User: The target is a type-1 domain of human thyroglobulin.

Target sequence: PTTCEKSRTSGLLSSWKQARSQENPSPKDLFVPACLETGEYARLQASGAGTWCVDPASGEELRPGSSSSAQC

Starting antibody Fv, numbered sequentially along each chain: VH: EVQLVESGGGLVKPGGSLRLSCAASGFTFSYFSMHWVRQTPEKRLEWVATINSDGSSTYFPDSVKGRFTISRDNAKNSLYLQMNSLRAEDTAVYYCARSVEFGGYPGLYGMDVWGQGTTVTVSS VL: DIVMTQTPLSLSVTPGQPASISCKSSQRLLPLYGLILLNWYLQKPGQSPQLLIYYALYRDSGVPDRFSGSGSGTDFTLKISRVEAEDVGVYYCMQTSKSPFTFGGGTKVEIK

Backbone model:
Amino acid sequence: PTTCEKSRTSGLLSSWKQARSQENPSPKDLFVPACLETGEYARLQASGAGTWCVDPASGEELRPGSSSSAQC
Amino acid sequence: EVQLVESGGGLVKPGGSLRLSCAASGFTFSYFSMHWVRQTPEKRLEWVATINSDGSSTYFPDSVKGRFTISRDNAKNSLYLQMNSLRAEDTAVYYCARSVEFGGYPGLYGMDVWGQGTTVTVSS
Amino acid sequence: DIVMTQTPLSLSVTPGQPASISCKSSQRLLPLYGLILLNWYLQKPGQSPQLLIYYALYRDSGVPDRFSGSGSGTDFTLKISRVEAEDVGVYYCMQTSKSPFTFGGGTKVEIK
């Protein structure tokens, strides 16, 4: 599995644990990386808090992480 | 306290209809996928229906597809199961249950809270 | 449909002794995002089902560590290292890897 795929698995497990520890979990607090079929990060990432652009190979945020830009 | 309470069960003749309700409290209902699962007199568990958090997607096994409808009213914290054309094999205790929703796949998370159940008996 | 077969159908366990429950699927449960979509539920007498294990391996919040899940592919196991009186009930496995979602037939655990 790729770095993105490992992060996605970890994110799903963390989101479940976080949701179960809170009486009223918010979707904004749950983040799972989006991966392409190739296994790389999708360039546009999203959470309940907003969107940002990342490097497909590393998943590192590209500057600036402006919200609302879907054209990464 | 997180709670789900089913109601609306009863005795009905084959071919009849019933509407079940599930009242949610103690959590933000609109954040969760909701499910109906039934338990037969033989104690088998059968998945019956799933609806996503905003009600835009519904899912059913072939055994009930076309006869049952699942819906939700997030303003009233309520889940519904409309059962039409009931058959003897639909006799069961019907549970509602919630699951965390993420990623669009209805089976991704387990059902962590269940109601107490409501009994439906379909008999002549 | 994926048929989930549980064995044994029932077991009677001396308190403090281990118990092991098998769940076998008629088809491989293909992982989604590296996660096995197989859950275990316990229904105690007079109660509704409660989640014990998710993703075949992980205990839900509040579940004692004497419970453990294992397995992959078609073969899954729930183990109780030391059975206590409160563990009495019917255990069900459930797959959500493929629609329709299906449960095993249940395994009744009793204290002798």

All structures and binding changes here are a model's predictions, not measurements. What does the first step, heavy-chain T28Q, do?

Expert: It ranks about the same as the start, which remains the baseline. The antibody has no reliable placement on the target with either threonine or glutamine at this CDR-H1 position, so there are no contacts to compare.

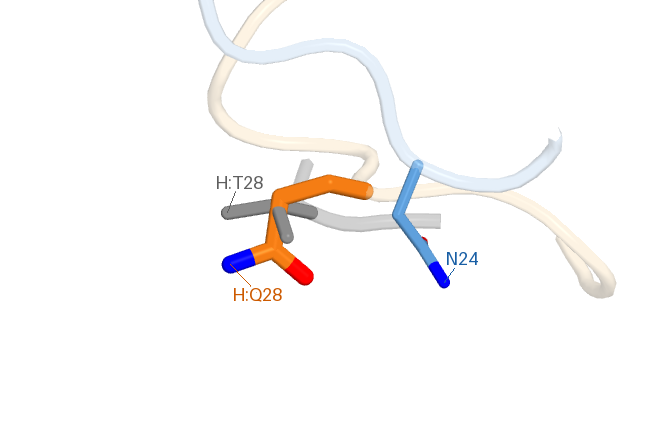
Heavy-chain T28Q near target N24, with the old side chain gray, the new one orange and target residues blue. In every panel, a dashed line is a polar contact in that particular model; the text counts only contacts that most of the models share.

User: What about heavy-chain Y31S?

Expert: The ranking hardly moves, and the replacement is not kept. Serine in CDR-H1 is modelled with a hydrogen bond to target N24, but this brings no evident advantage over the tyrosine, whose contacts are uncertain in the starting design.

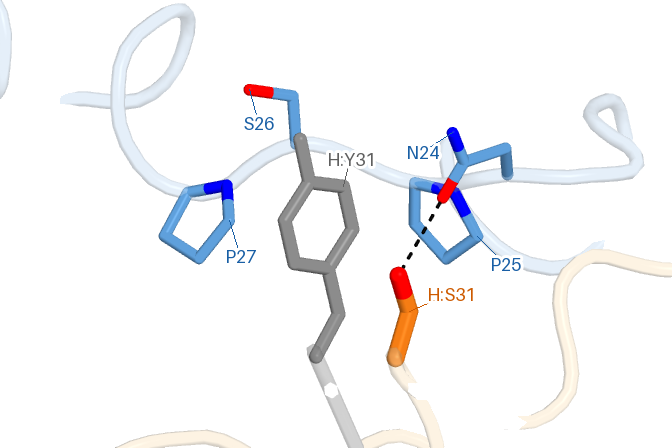
Heavy-chain Y31S beside target N24, P25, S26 and P27.

User: And heavy-chain G110V/light-chain G34L?

Expert: This pair ranks far better and becomes the baseline. Where there was no dependable pose, heavy-chain V110 in CDR-H3 now rests against target W16, while light-chain L34 in CDR-L1 meets target P1, E5 and T9. Both add nonpolar surface against helical parts of the target, and losing glycine may also stiffen the loops. This step cannot divide the credit between them.

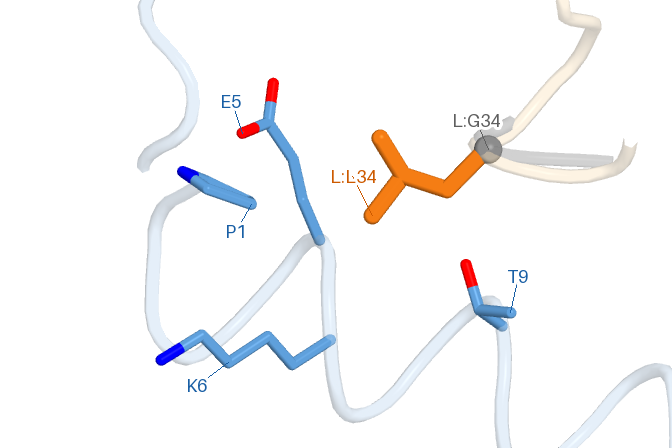
Light-chain G34L with target P1, E5, K6 and T9.

User: How does heavy-chain Y31T/D112F fare?

Expert: It ranks level with the baseline and is set aside. Heavy-chain Y31 lies against target S26 and P27, whereas threonine holds no lasting contact. In CDR-H3, F112 exchanges the aspartate's salt bridge to target R20 for packing against both W16 and R20, and light-chain D60 gains contact with that arginine. Gains and losses may cancel.

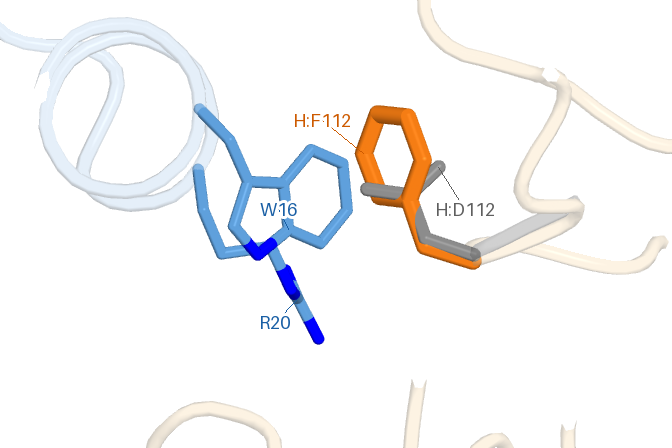
Heavy-chain D112F with target W16 and R20.

User: What happens with heavy-chain Y31I/F102I?

Expert: There is no clear change in rank, so the baseline stands. Heavy-chain I31 touches target P25 instead of S26 and P27. In CDR-H3, I102 keeps the phenylalanine's contacts with target L12 and W16 but loses S15. Neither aromatic ring appears essential, at least in this combination.

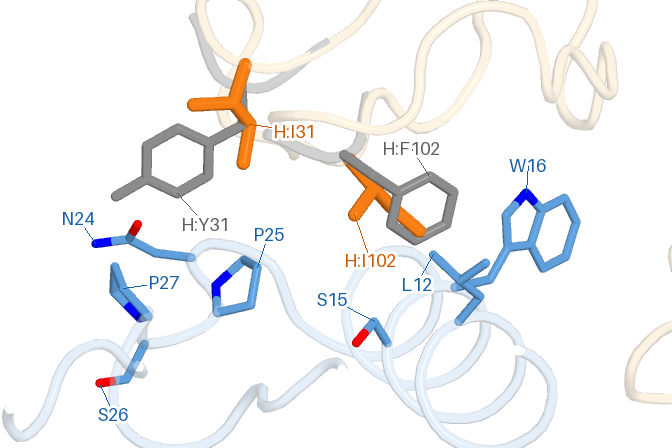
Heavy-chain Y31I/F102I with target L12, S15, W16 and N24 through P27.

User: And heavy-chain Y31S/light-chain K98Q?

Expert: It probably ranks worse, and is not carried forward. Serine gives up the tyrosine's packing against target S26 and P27, while light-chain position 98 in CDR-L3 has no persistent contact in either form. The lost packing may matter, but threonine also lost it in a pair that ranked level, so the cause is uncertain.

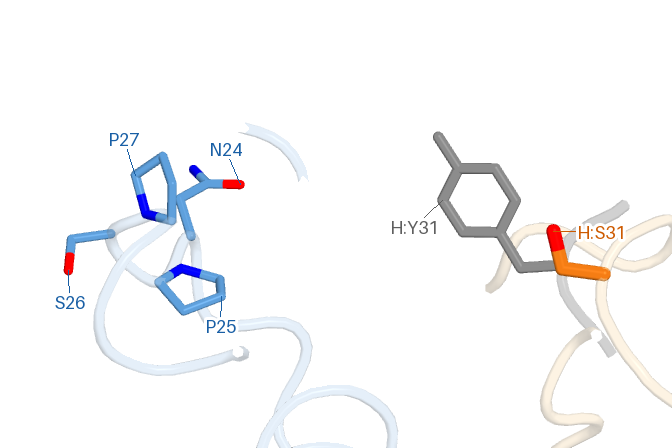
Heavy-chain Y31S alongside target N24 through P27.

User: What does heavy-chain T28N do?

Expert: The rank is essentially unchanged, and threonine stays. Asparagine preserves the hydrogen bond from its own backbone to target N24, adds another to that residue's backbone and packs against it. These extra contacts bring no apparent benefit.

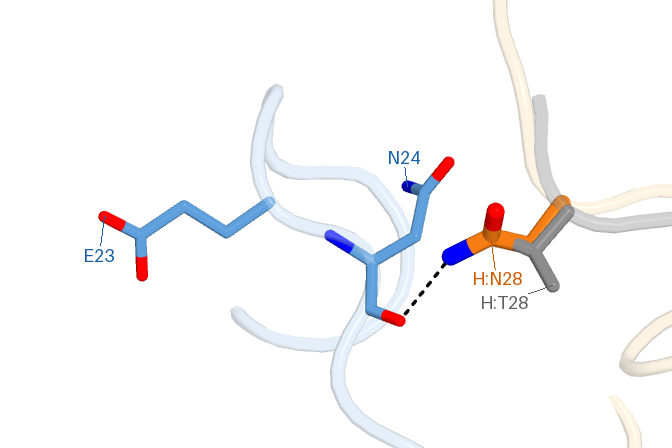
Heavy-chain T28N near target E23 and N24.

User: How about heavy-chain F102L?

Expert: It ranks better and becomes the new baseline. Phenylalanine contacts target L12, S15 and W16, while leucine keeps only L12 and S15. A smaller nonpolar side chain may fit more comfortably against this helix. Isoleucine gave no such gain, perhaps because it branches differently or because it came with heavy-chain Y31I.

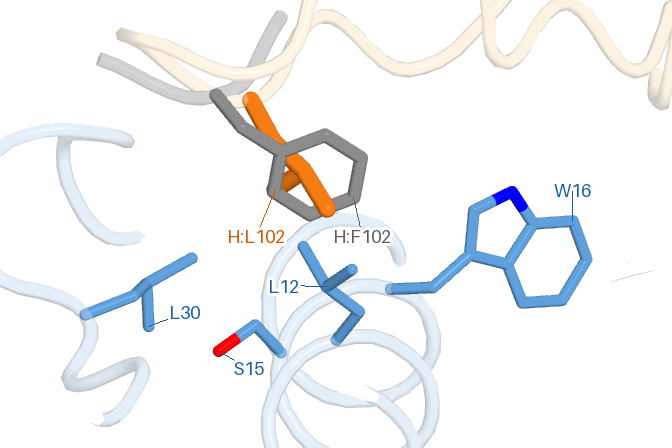
Heavy-chain F102L with target L12, S15, W16 and L30.

User: What comes of heavy-chain T28I?

Expert: It ties, roughly, with the baseline and is not adopted. Isoleucine adds packing against target N24, and the existing hydrogen bond to N24 survives, which makes sense for a bond supplied by the antibody's backbone.

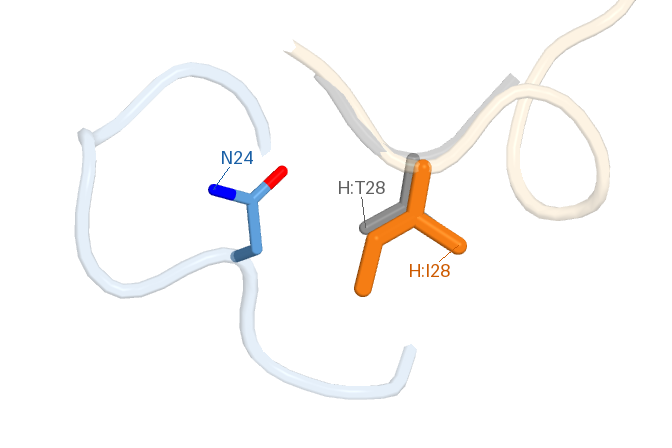
Heavy-chain T28I beside target N24.

User: And heavy-chain G26S/E101S?

Expert: That pair ranks worse and is dropped. Position 26 in CDR-H1 has no stable target contact before or after. E101 in CDR-H3 only grazes target P27, and serine loses even that. Elsewhere, heavy-chain Y31 separates from target S26 and P27, and heavy-chain L102 from target L12. This suggests an indirect effect on loop shape, though either replacement could be responsible.

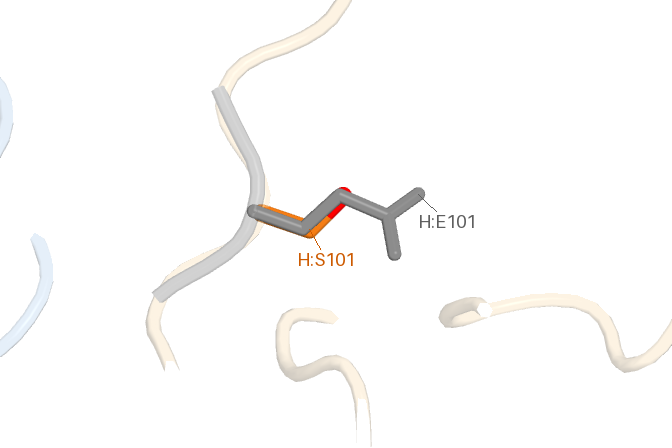
Heavy-chain E101S, with no target residue near enough to draw.

User: What about heavy-chain T28L?

Expert: It ranks neither better nor worse, leaving the baseline in place. Leucine loses the backbone hydrogen bond to target N24 and leans on S26 instead, while heavy-chain E1 and G26 pick up target Q22. This edge of the interface seems to accept several arrangements.

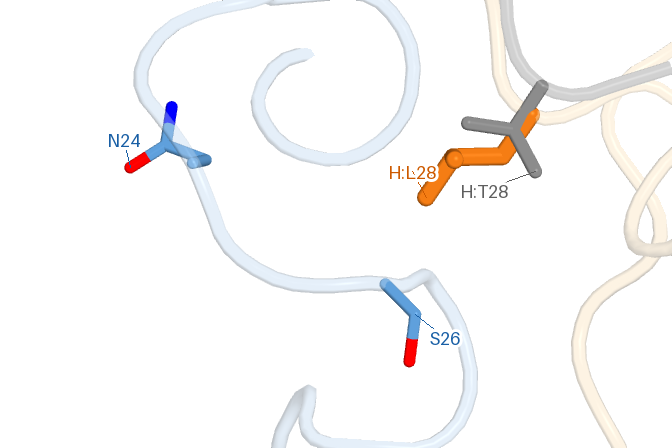
Heavy-chain T28L with target N24 and S26.

User: How does heavy-chain E101Y compare?

Expert: It ranks worse, so glutamate stays. Tyrosine merely brushes target P27, as glutamate does. Heavy-chain D112 gains contact with target W16, and heavy-chain T28 loses its bond to target N24. Direct contacts explain little here, but together with the serine result, this hints that negative charge at position 101 is useful.

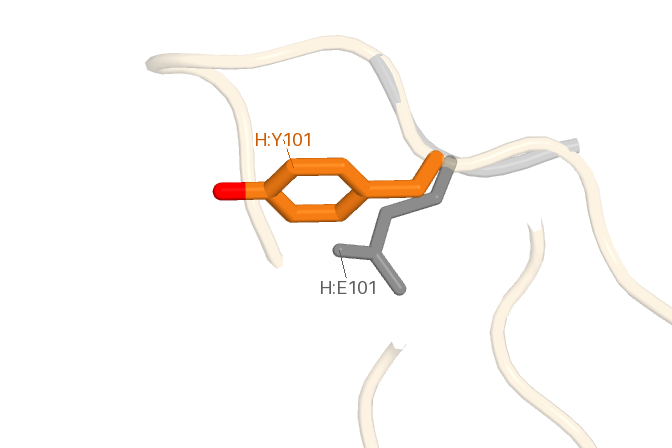
Heavy-chain E101Y, with no target residue in drawing range.

User: What is the effect of heavy-chain G103K?

Expert: The design ranks slightly worse and is not kept. Neither residue at this CDR-H3 position steadily engages the target, yet other contacts disappear, including heavy-chain Y31 with target S26 and light-chain L35 with target L12. Glycine may allow a loop conformation that lysine adopts less easily.

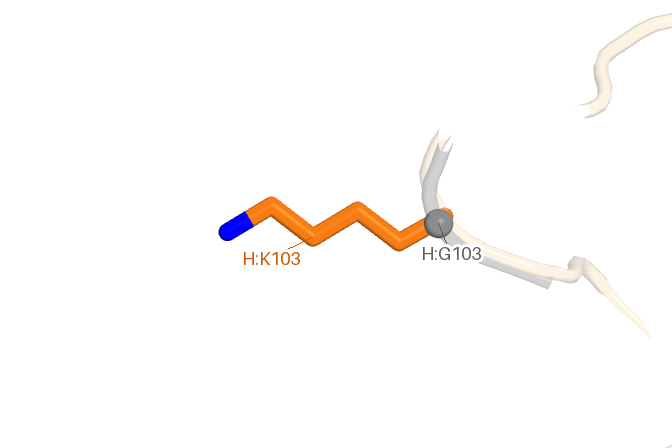
Heavy-chain G103K, with no target residue close enough to show.

User: And heavy-chain L102Y/light-chain D60T?

Expert: This ranks far worse, and the baseline holds. Tyrosine leaves target L12, packing against S15 and W16 and hydrogen bonding to their backbone. In CDR-L2, threonine loses the salt bridge from light-chain D60 to target R20. Heavy-chain T28 and Y31 also lose their hold on target N24, S26 and P27. The missing charge pair, the bulkier polar ring or both could explain the drop.

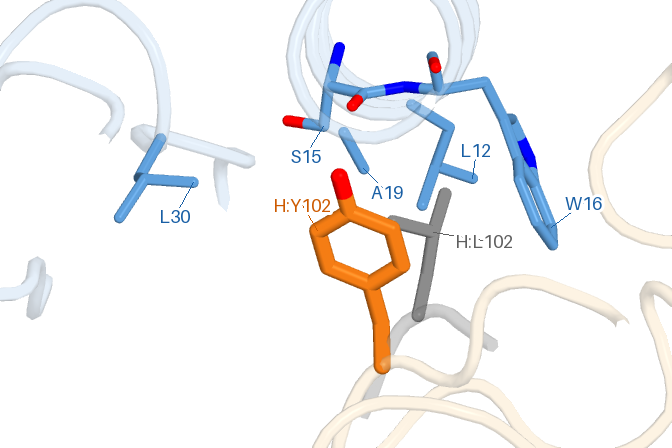
Heavy-chain L102Y with target L12, S15, W16, A19 and L30.

User: What does heavy-chain V100W/light-chain L34N give?

Expert: A worse ranking, so neither replacement is kept. Heavy-chain V100 in CDR-H3 sits against target W16, A19 and R20. Tryptophan hydrogen bonds to target S15 and reaches L30, but leaves R20, and heavy-chain L102 loses target L12 and S15, possibly through crowding. Meanwhile, polar light-chain N34 only skims the target patch of P1, E5 and T9 that leucine covers. Either change may carry the cost.

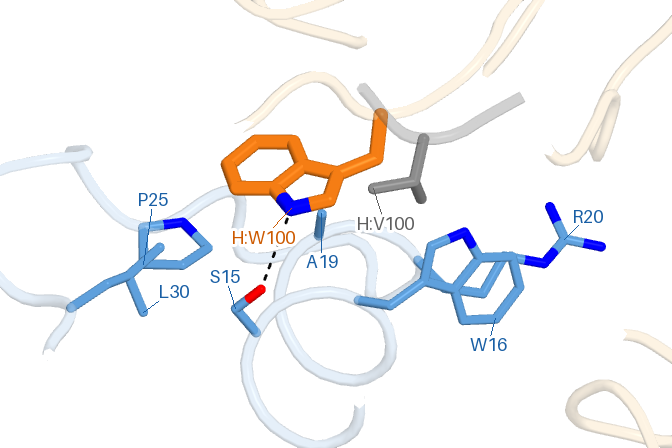
Heavy-chain V100W with target S15, W16, A19, R20, P25 and L30.

User: How about heavy-chain E101D?

Expert: It ranks slightly better and becomes the baseline. Aspartate, like glutamate, makes only glancing contact with target P27, and heavy-chain L102 loses target L12, so the contacts do not explain the gain. Keeping the charge on a shorter side chain may suit the loop, which would fit the poorer serine and tyrosine variants.

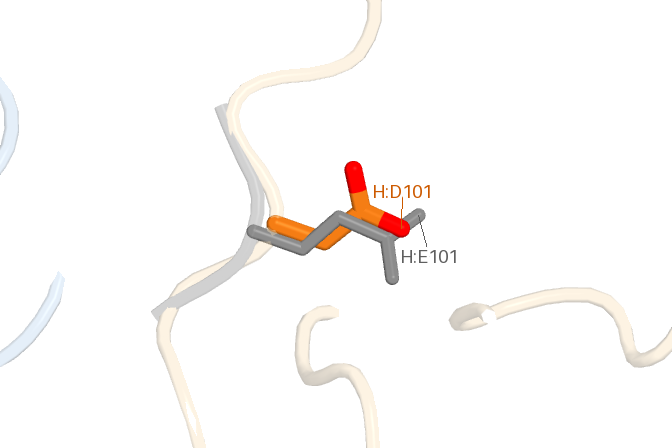
Heavy-chain E101D, with no target residue near enough to appear.

User: And light-chain L34G?

Expert: Restoring glycine ranks slightly worse, so leucine stays. Packing against target P1, E5 and T9 shrinks to a faint touch on T9, and light-chain L35 loses target L12. Leucine therefore helps in its own right. The small penalty suggests that heavy-chain G110V supplied much of their joint gain, although the background has since changed.

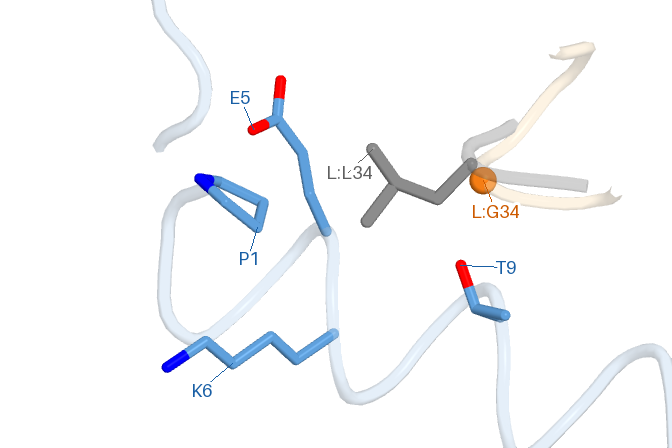
Light-chain L34G with target P1, E5, K6 and T9.

User: Which design is best overall?

Expert: The one carrying heavy-chain E101D/F102L/G110V and light-chain G34L. It ranks far better than the start, and its interface is predicted with moderate confidence.

Final sequence: VH: EVQLVESGGGLVKPGGSLRLSCAASGFTFSYFSMHWVRQTPEKRLEWVATINSDGSSTYFPDSVKGRFTISRDNAKNSLYLQMNSLRAEDTAVYYCARSVDLGGYPGLYVMDVWGQGTTVTVSS VL: DIVMTQTPLSLSVTPGQPASISCKSSQRLLPLYLLILLNWYLQKPGQSPQLLIYYALYRDSGVPDRFSGSGSGTDFTLKISRVEAEDVGVYYCMQTSKSPFTFGGGTKVEIK

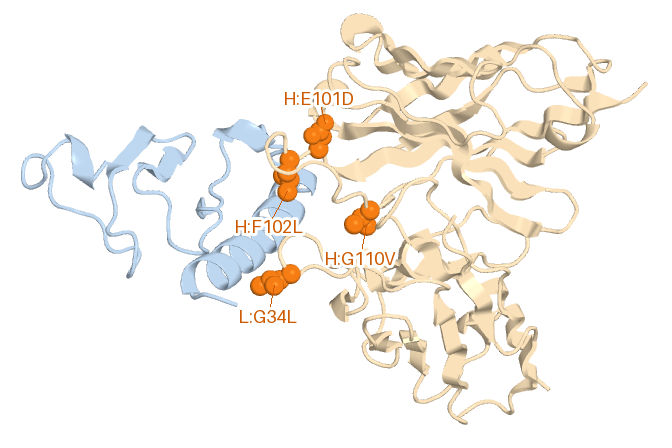
The final complex, with the target pale blue, the antibody pale orange and side chains that differ from the start as orange spheres.

User: What does this target want from a binder?

Expert: The predictions favor nonpolar coverage of its helical surface. Target W16 is surrounded by heavy-chain V100 and V110 and light-chain L51 and Y54. Target L12 meets heavy-chain Y105 and L108 and light-chain Y33 and L35, while target L13 meets light-chain L35, Y55 and Y58. Modest aliphatic side chains are preferred at the hydrophobic positions that improved: valine at heavy-chain 110, and leucine at heavy-chain 102 and light-chain 34.

Around this core, heavy-chain D112 and light-chain D60 form salt bridges with target R20, though neither was changed alone and the former was replaceable within a pair. Heavy-chain Y31 covers target N24 through P27. Heavy-chain 101 does best with an acidic residue, especially aspartate, while heavy-chain 28 tolerates varied side chains without gain.

The predictions argue against removing the charge at heavy-chain 101, putting lysine at heavy-chain 103 or stripping the leucine from light-chain 34. With less certainty, because the changes came in pairs, they also disfavor tryptophan at heavy-chain 100, tyrosine at heavy-chain 102 and loss of light-chain D60.